# Mutating a minibinder against a DUF5615 protein

The target is a DUF5615 domain-containing protein from a Chloroflexota bacterium.

Target sequence: MPLALLCDEHIDYDIIVGLVGQGIDAVSAQQIGLAATDDALILAEARRLGRVIYTGDDDYLLLNSSGILHPGIFYHHPLKYSIGQAIDAVATACQVLSAEEMANRVEFL

Starting binder: DNLFFRITRHILRELSGMSSAQAEKELRFVNRVFERYRAFLEEKGDTRQLAELFRQYADFMRRFGEFRRRQ

Co-folded model of the target and the binder:
């Protein structure tokens, strides 16, 4: 089964719509009541929900480096991709990576 | 470049800093990603990307094996 995502609040909503349109189970932090929540708490909730974090925020990279356990992070530098390119890259990653393998791993898209 | 190339390139760059156990864990990860990516591309009928994936995997296995022999 494709990976499920928790997208940070700064991910363009059109990317989320496109991912859902391709059959990816993607939600934003806002949609599940985590707006304005500490990044560490968002990671803990993502882990509980079994959702990989999709973000362009370097703070998640710092949390990973600190040794905090997490369900996996897809990091995508802002402005690297157009919306369509981001949808394609992220959807492919969701199809070809497993939840077990993503645990505590960062993949740069 | 694609996701598989980026994953394998990163692992090869970090090999010298990995314990033997970590390197084996990364090899298993690469093998599983290869299997899933191959199936994904086969389902799409993307023969060009599939050929590229096989070339990338062969290159990874050769370079990984060369590193391991020097250990």
């Amino acid at each position: 089964m494709p990976l499920a995502l928790l997208c940070d609040e700064h991910i363009d909503y059109d990317i989320i719509v496109g991912l859902v349109g391709q059959g990816i189970d993607a939600v934003s932090a806002q949609q599940i009541g985590l707006a304005a929540t500490d990044d560490a708490l968002i990671l803990a909730e993502a882990r509980r929900l079994g959702r990989v974090i999709y973000t362009g925020d370097d703070d998640y990279l710092l949390l990973n480096s600190s040794g905090i356990l997490h369900p996996g992070i897809f990091y995508h530098h802002p402005l690297k991709y157009s919306i369509g390119q981001a949808i394609d890259a992220v959807a492919t990653a969701c199809q070809v990576l497993s939840a077990e393998e993503m645990a505590n791993r960062v993949e740069f898209l | 470049d694609n996701l598989f190339f980026r994953i394998t390139r990163h692992i090869l760059r970090e090999l010298s800093g990995m314990s033997s156990a970590q390197a084996e864990k990364e090899l298993r990860f690469v093998n599983r990603v290869f299997e899933r990516y191959r199936a994904f591309l086969e389902e799409k009928g993307d023969t060009r990307q599939l050929a590229e994936l096989f070339r990338q995997y062969a290159d990874f296995m050769r370079r990984f094996g060369e590193f391991r022999r020097r250990q």

Every structure and binding effect described here is computed, not measured.

## L3F, R32Y, Y37L and F40S

Do L3F, R32Y, Y37L and F40S together increase binding, decrease it or leave it unchanged?

Result: Predicted binding decreases sharply, so the starting binder remains the incumbent, the best design so far.

Binder Leu3, Tyr37 and Phe40 cover a largely nonpolar target patch that includes Ala93, Val96 and Leu97, while binder Arg32 pairs with target Glu101. The candidate alters all four and cannot be placed reliably, leaving no single culprit.

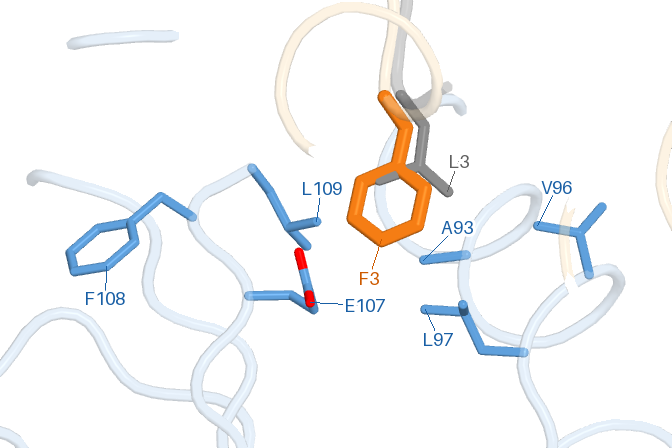
L3F on the earlier pose near target Ala93 and Leu97, with the old side chain gray, the new one orange and target residues blue. Each close-up shows one of several predicted models, with close polar atoms joined by dashes; the text goes by what most predictions agree on, which may be fewer bonds.

## F29A

True or false: F29A changes binding very little.

Result: False; modelled binding deteriorates badly.

Phe29, on the binder's second helix, rests against target Leu97, Glu101 and Arg105. Alanine gives no dependable pose, probably because a methyl group cannot cover the same surface as a ring.

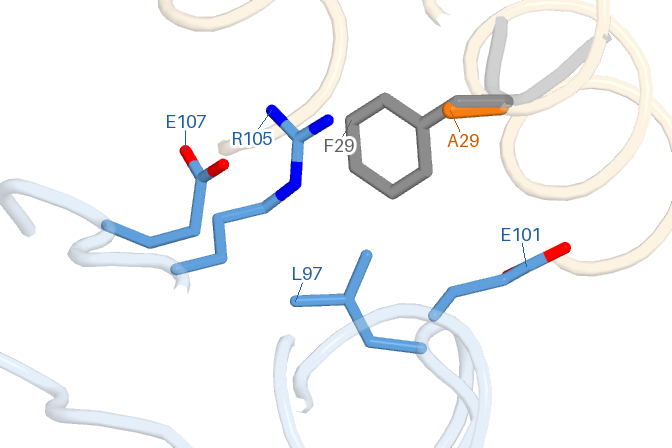
F29A on the earlier pose, with target Leu97, Glu101 and Arg105.

## Y37K

Is Y37K worth making?

Result: Probably not; binding is predicted to fall steeply.

Binder Tyr37, also on helix 2, lies against target Thr92 and Val96. With lysine the placement becomes uncertain. A flexible, charged chain is plausibly a poor substitute for a flat ring on these uncharged residues.

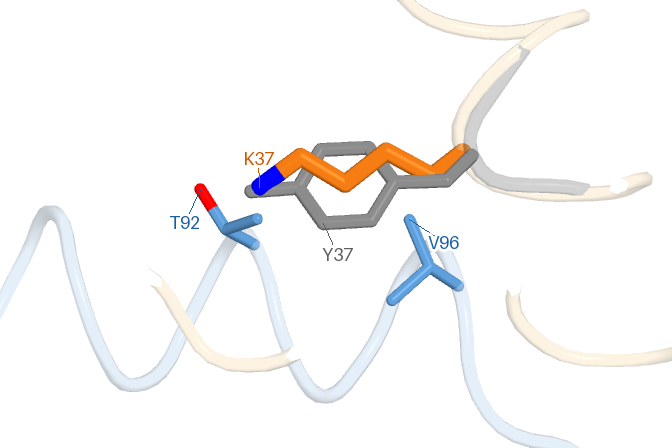
Y37K on the earlier pose, beside target Thr92 and Val96.

## Y37S

Is Y37S likely to hurt the interaction?

Result: Yes, the prediction is that it hurts a great deal.

Serine retains a hydroxyl but is far shorter, and no convincing complex emerges. Together with lysine, this suggests that the ring of binder Tyr37 is what suits target Thr92 and Val96.

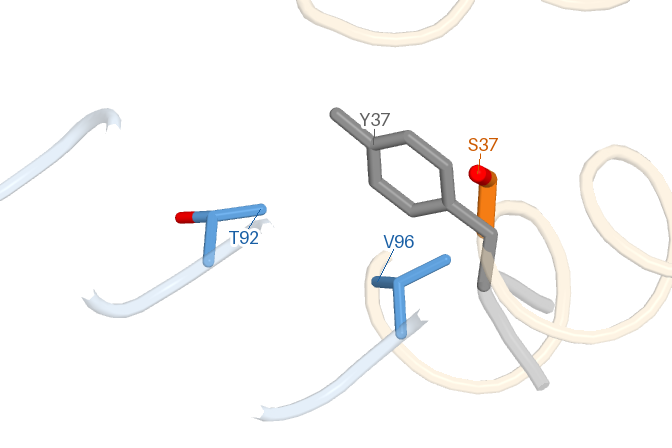
Y37S beside target Thr92 and Val96.

## L3K and F29K

Would L3K with F29K make the binder worse or better?

Result: Much worse, by prediction.

Binder Leu3, on helix 1, and Phe29 both touch target Leu97. Two lysines put charge where nonpolar side chains were, which may explain why the binder finds no clear position. Their separate effects are unknown.

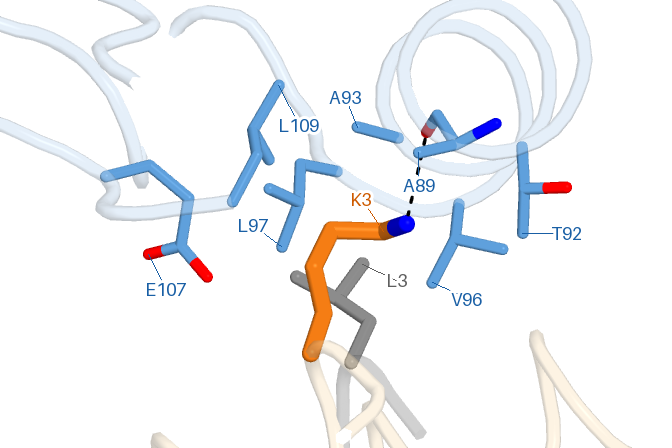
L3K among target Ala93, Val96 and Leu97.

## R32Y

What is the net effect of R32Y on binding?

Result: A large computed loss.

Arg32, on binder helix 2, forms a salt bridge with target Glu101. Neutral tyrosine cannot replace that charge pairing, and the pose becomes unreliable. The bridge appears to matter.

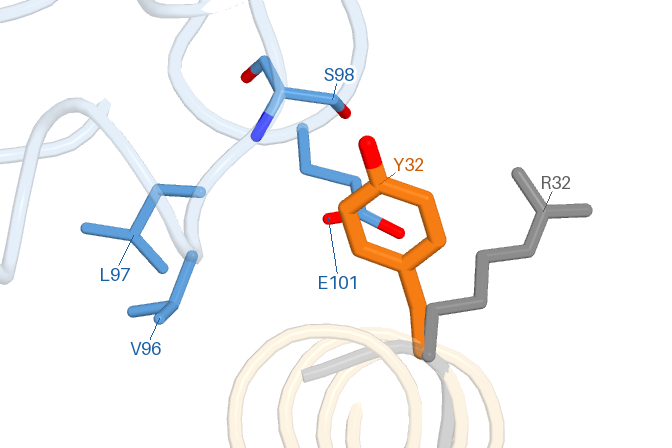
R32Y on the earlier pose, near target Ser98 and Glu101.

## E26L and R36L

Do E26L and R36L raise binding, lower it or leave it alone?

Result: They lower predicted binding greatly.

On binder helix 2, Glu26 forms a salt bridge with target Arg105, and Arg36 lies against target Val96 and hydrogen-bonds to its backbone. Leucine can make neither polar link, and no trustworthy pose results. Either loss could be responsible.

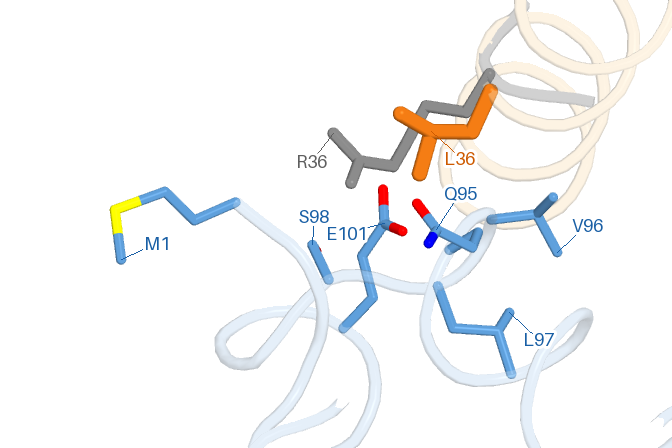
R36L on the earlier pose, near target Gln95, Val96 and Leu97.

## L3Y, R6I, E26A and R32L

True or false: combining L3Y, R6I, E26A and R32L makes little difference.

Result: False; expected binding drops heavily.

This candidate enlarges binder Leu3, removes a positive charge near target Lys80, and gives up the salt bridges to target Arg105 and Glu101. Its placement is unresolved. Losing both bridges is a plausible cause, though no mutation is isolated.

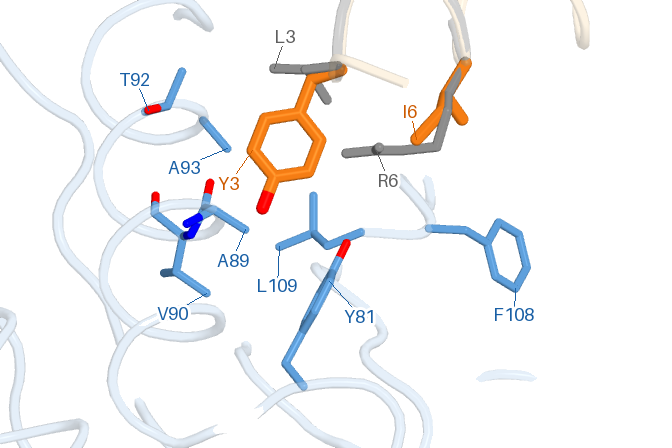
L3Y and R6I on the earlier pose, near target Tyr81, Ala93 and Leu109.

## R6Q

Is R6Q worth a try?

Result: Not for binding; essentially no change is expected, and the starting binder stays the incumbent.

Arg6, on binder helix 1, sits near the like charge of target Lys80. Neutral glutamine only grazes target Lys80, Phe108 and Leu109, while binder Leu3 gains contact with target Val96. Relieving the repulsion seems insufficient by itself.

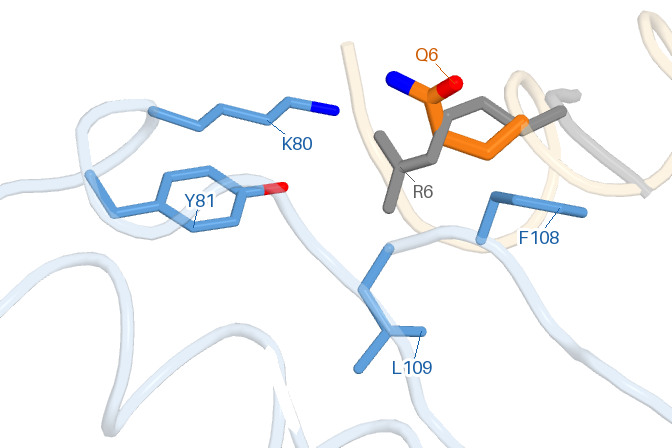
R6Q with target Lys80, Tyr81, Phe108 and Leu109.

## R36M

Would R36M be likely to harm the interaction?

Result: Yes, severely, according to the prediction.

Methionine is long and flexible like binder Arg36, but cannot donate a hydrogen bond to the backbone of target Val96. The complex becomes uncertain, suggesting that the arginine's charged tip matters as well as its length.

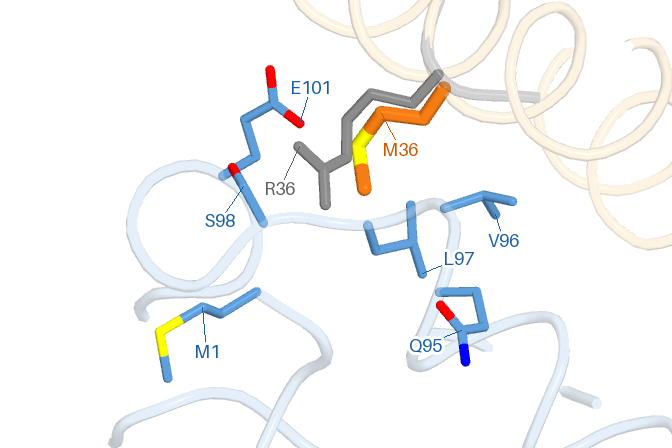
R36M on the earlier pose, near target Gln95, Val96 and Leu97.

## R6N and F29Y

Hypothetically, would R6N plus F29Y make binding worse or better?

Result: Much better, as modelled. This candidate becomes the incumbent.

Binder Tyr29 keeps a ring against target Glu101 and Arg105, shifts its contact from Leu97 to Glu107, and hydrogen-bonds to that glutamate. Binder Asn6 removes the charge beside target Lys80 and only brushes its neighbors. Binder His10 also meets target Phe108, and Leu3 reaches target Val96.

Since R6Q changed little, the tyrosine hydroxyl is an attractive explanation, but neither mutation is tested alone.

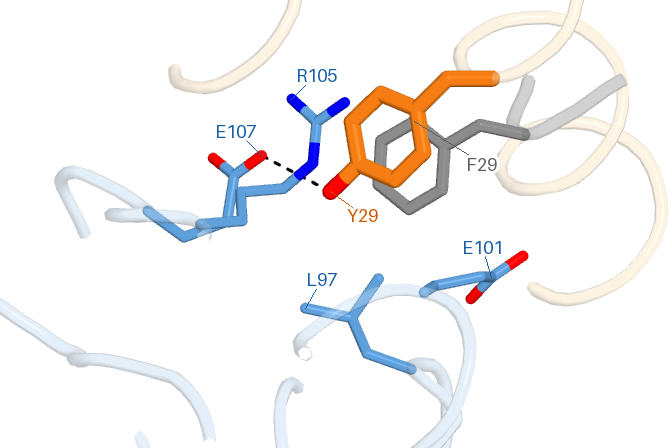
F29Y with target Leu97, Glu101, Arg105 and Glu107.

## F5G, K25R, F34A and R70Q

On balance, what do F5G, K25R, F34A and R70Q do to the incumbent's binding?

Result: They bring a net predicted gain, and all four are carried forward.

These positions span the binder's three helices, and none touches the target consistently before or after. Binder Leu3 even loses contact with target Leu97. The contacts do not explain the gain.

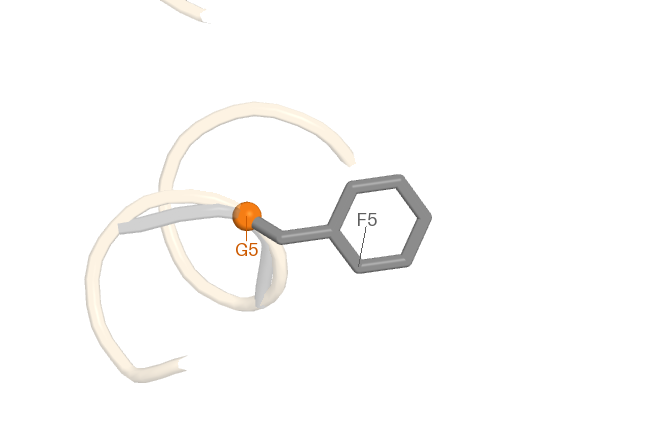
F5G, with no target residue close enough to draw.

## R36W

Does R36W increase binding, decrease it or leave it unchanged?

Result: Computed binding decreases markedly.

Tryptophan offers a broad surface, yet no credible pose is found. Its rigid ring probably cannot reproduce the way binder Arg36 both flanks target Val96 and reaches its backbone, a dual role that methionine and leucine cannot fill either.

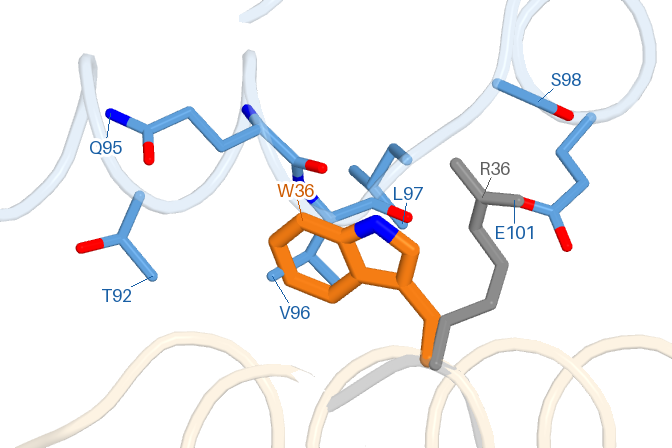
R36W on the earlier pose, near target Gln95, Val96 and Leu97.

## I7F and F40R

True or false: I7F with F40R leaves binding about the same.

Result: False; predicted binding is far weaker.

Binder Ile7 touches target Glu107, whereas Phe7 meets Leu97 and Glu101 instead. On helix 2, binder Phe40 covers target Thr92, Gln95 and Val96. Arg40 gives up Val96, but forms a salt bridge with target Asp88 and hydrogen bonds to Thr92 and Gln95.

Meanwhile, binder His10 leaves target Phe108, and binder Tyr29 trades target Arg105 for Glu100. The new polar links apparently fail to pay for this rearrangement, which could stem from either mutation.

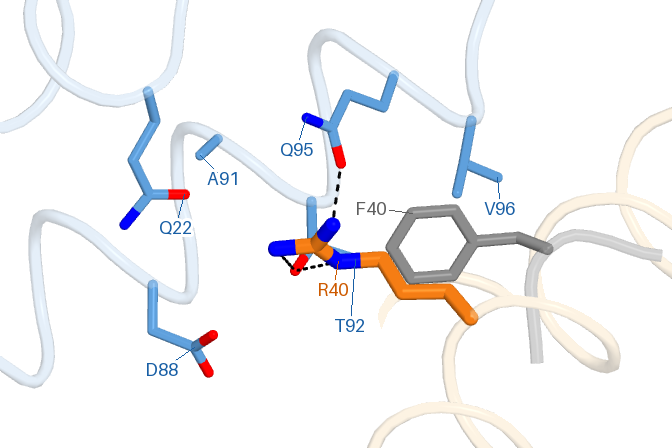
F40R with target Asp88, Thr92, Gln95 and Val96.

## L3Y

Is L3Y worth adding to the incumbent?

Result: Probably not; a steep fall in binding is expected.

Binder Leu3 sits against target Thr92, Ala93 and Val96. Tyrosine keeps these and adds Leu97 and Leu109, while binder Asn6 gains a hydrogen bond to target Lys80. However, binder Tyr29 loses target Glu101, and binder Arg36 loses its hydrogen bond to the target's Val96 backbone. The larger ring may nudge helix 2 out of place.

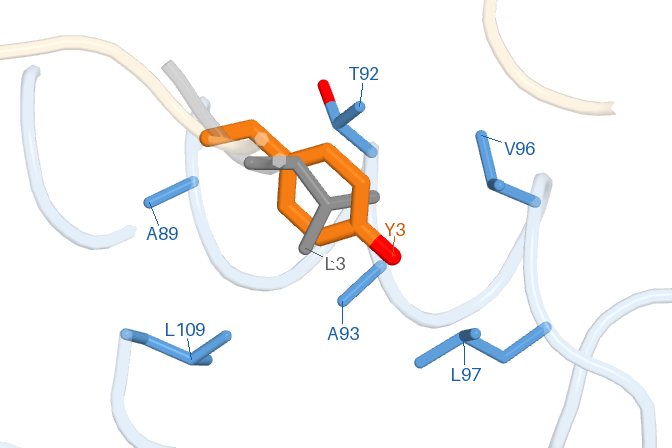
L3Y with target Thr92, Ala93, Val96, Leu97 and Leu109.

## A58P

Is A58P likely to damage the interaction?

Result: No, it is predicted to help, and the mutation is kept.

Position 58, in binder helix 3, has no lasting target contact as either residue. Binder Asn6 gains a hydrogen bond to target Lys80, while binder Tyr29 stops packing against target Glu107 but retains its hydrogen bond. Proline tends to kink or break helices, so an indirect shift is possible, but the cause is unclear.

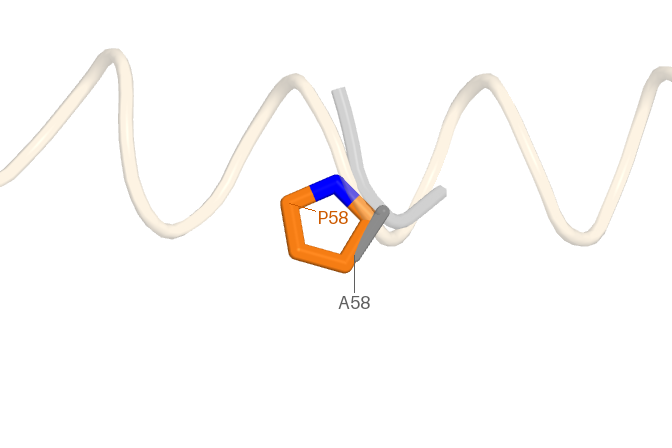
A58P, with no target residue near enough to show.

## What this target wants

The best design carries F5G, R6N, K25R, F29Y, F34A, A58P and R70Q. It has a confidently modelled interface and is predicted to bind far better than the starting binder.

Final binder: DNLFGNITRHILRELSGMSSAQAERELRYVNRVAERYRAFLEEKGDTRQLAELFRQYPDFMRRFGEFRRQQ

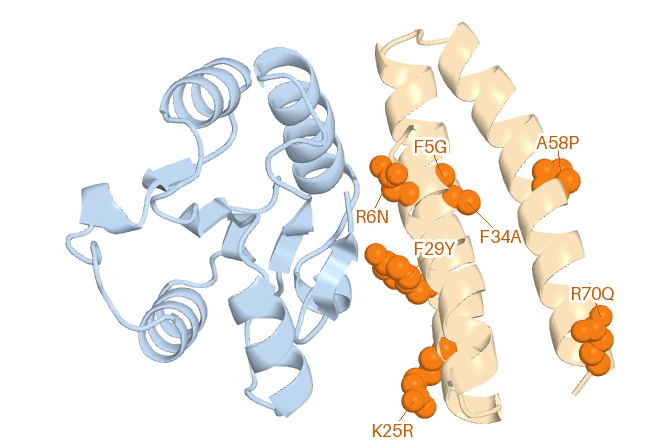
The final complex, with the target pale blue, the binder pale orange and mutated side chains as orange spheres.

The predictions favor nonpolar cover for the target helix bearing Thr92, Ala93 and Val96, supplied by binder Leu3, Tyr37 and Phe40, with Val33 against the adjacent target Leu97. Position 29 favors an aromatic ring, and the best design's tyrosine also hydrogen-bonds to target Glu107.

Around this patch, they favor binder Arg32 for target Glu101 and binder Arg36 for the target's Val96 backbone. Binder Glu26 pairs with target Arg105, binder Asn6 hydrogen-bonds to target Lys80 and Tyr81, and binder Ile7 and His10 meet target Glu107 and Phe108. None of these four, nor Val33 or Phe40, has its contribution isolated.

The predictions argue against shrinking the rings at binder positions 29 and 37, putting lysine at 37, enlarging Leu3 to tyrosine, or exchanging Arg32 or Arg36 for hydrophobic side chains. Extra contacts appear to be a poor bargain when they displace established ones.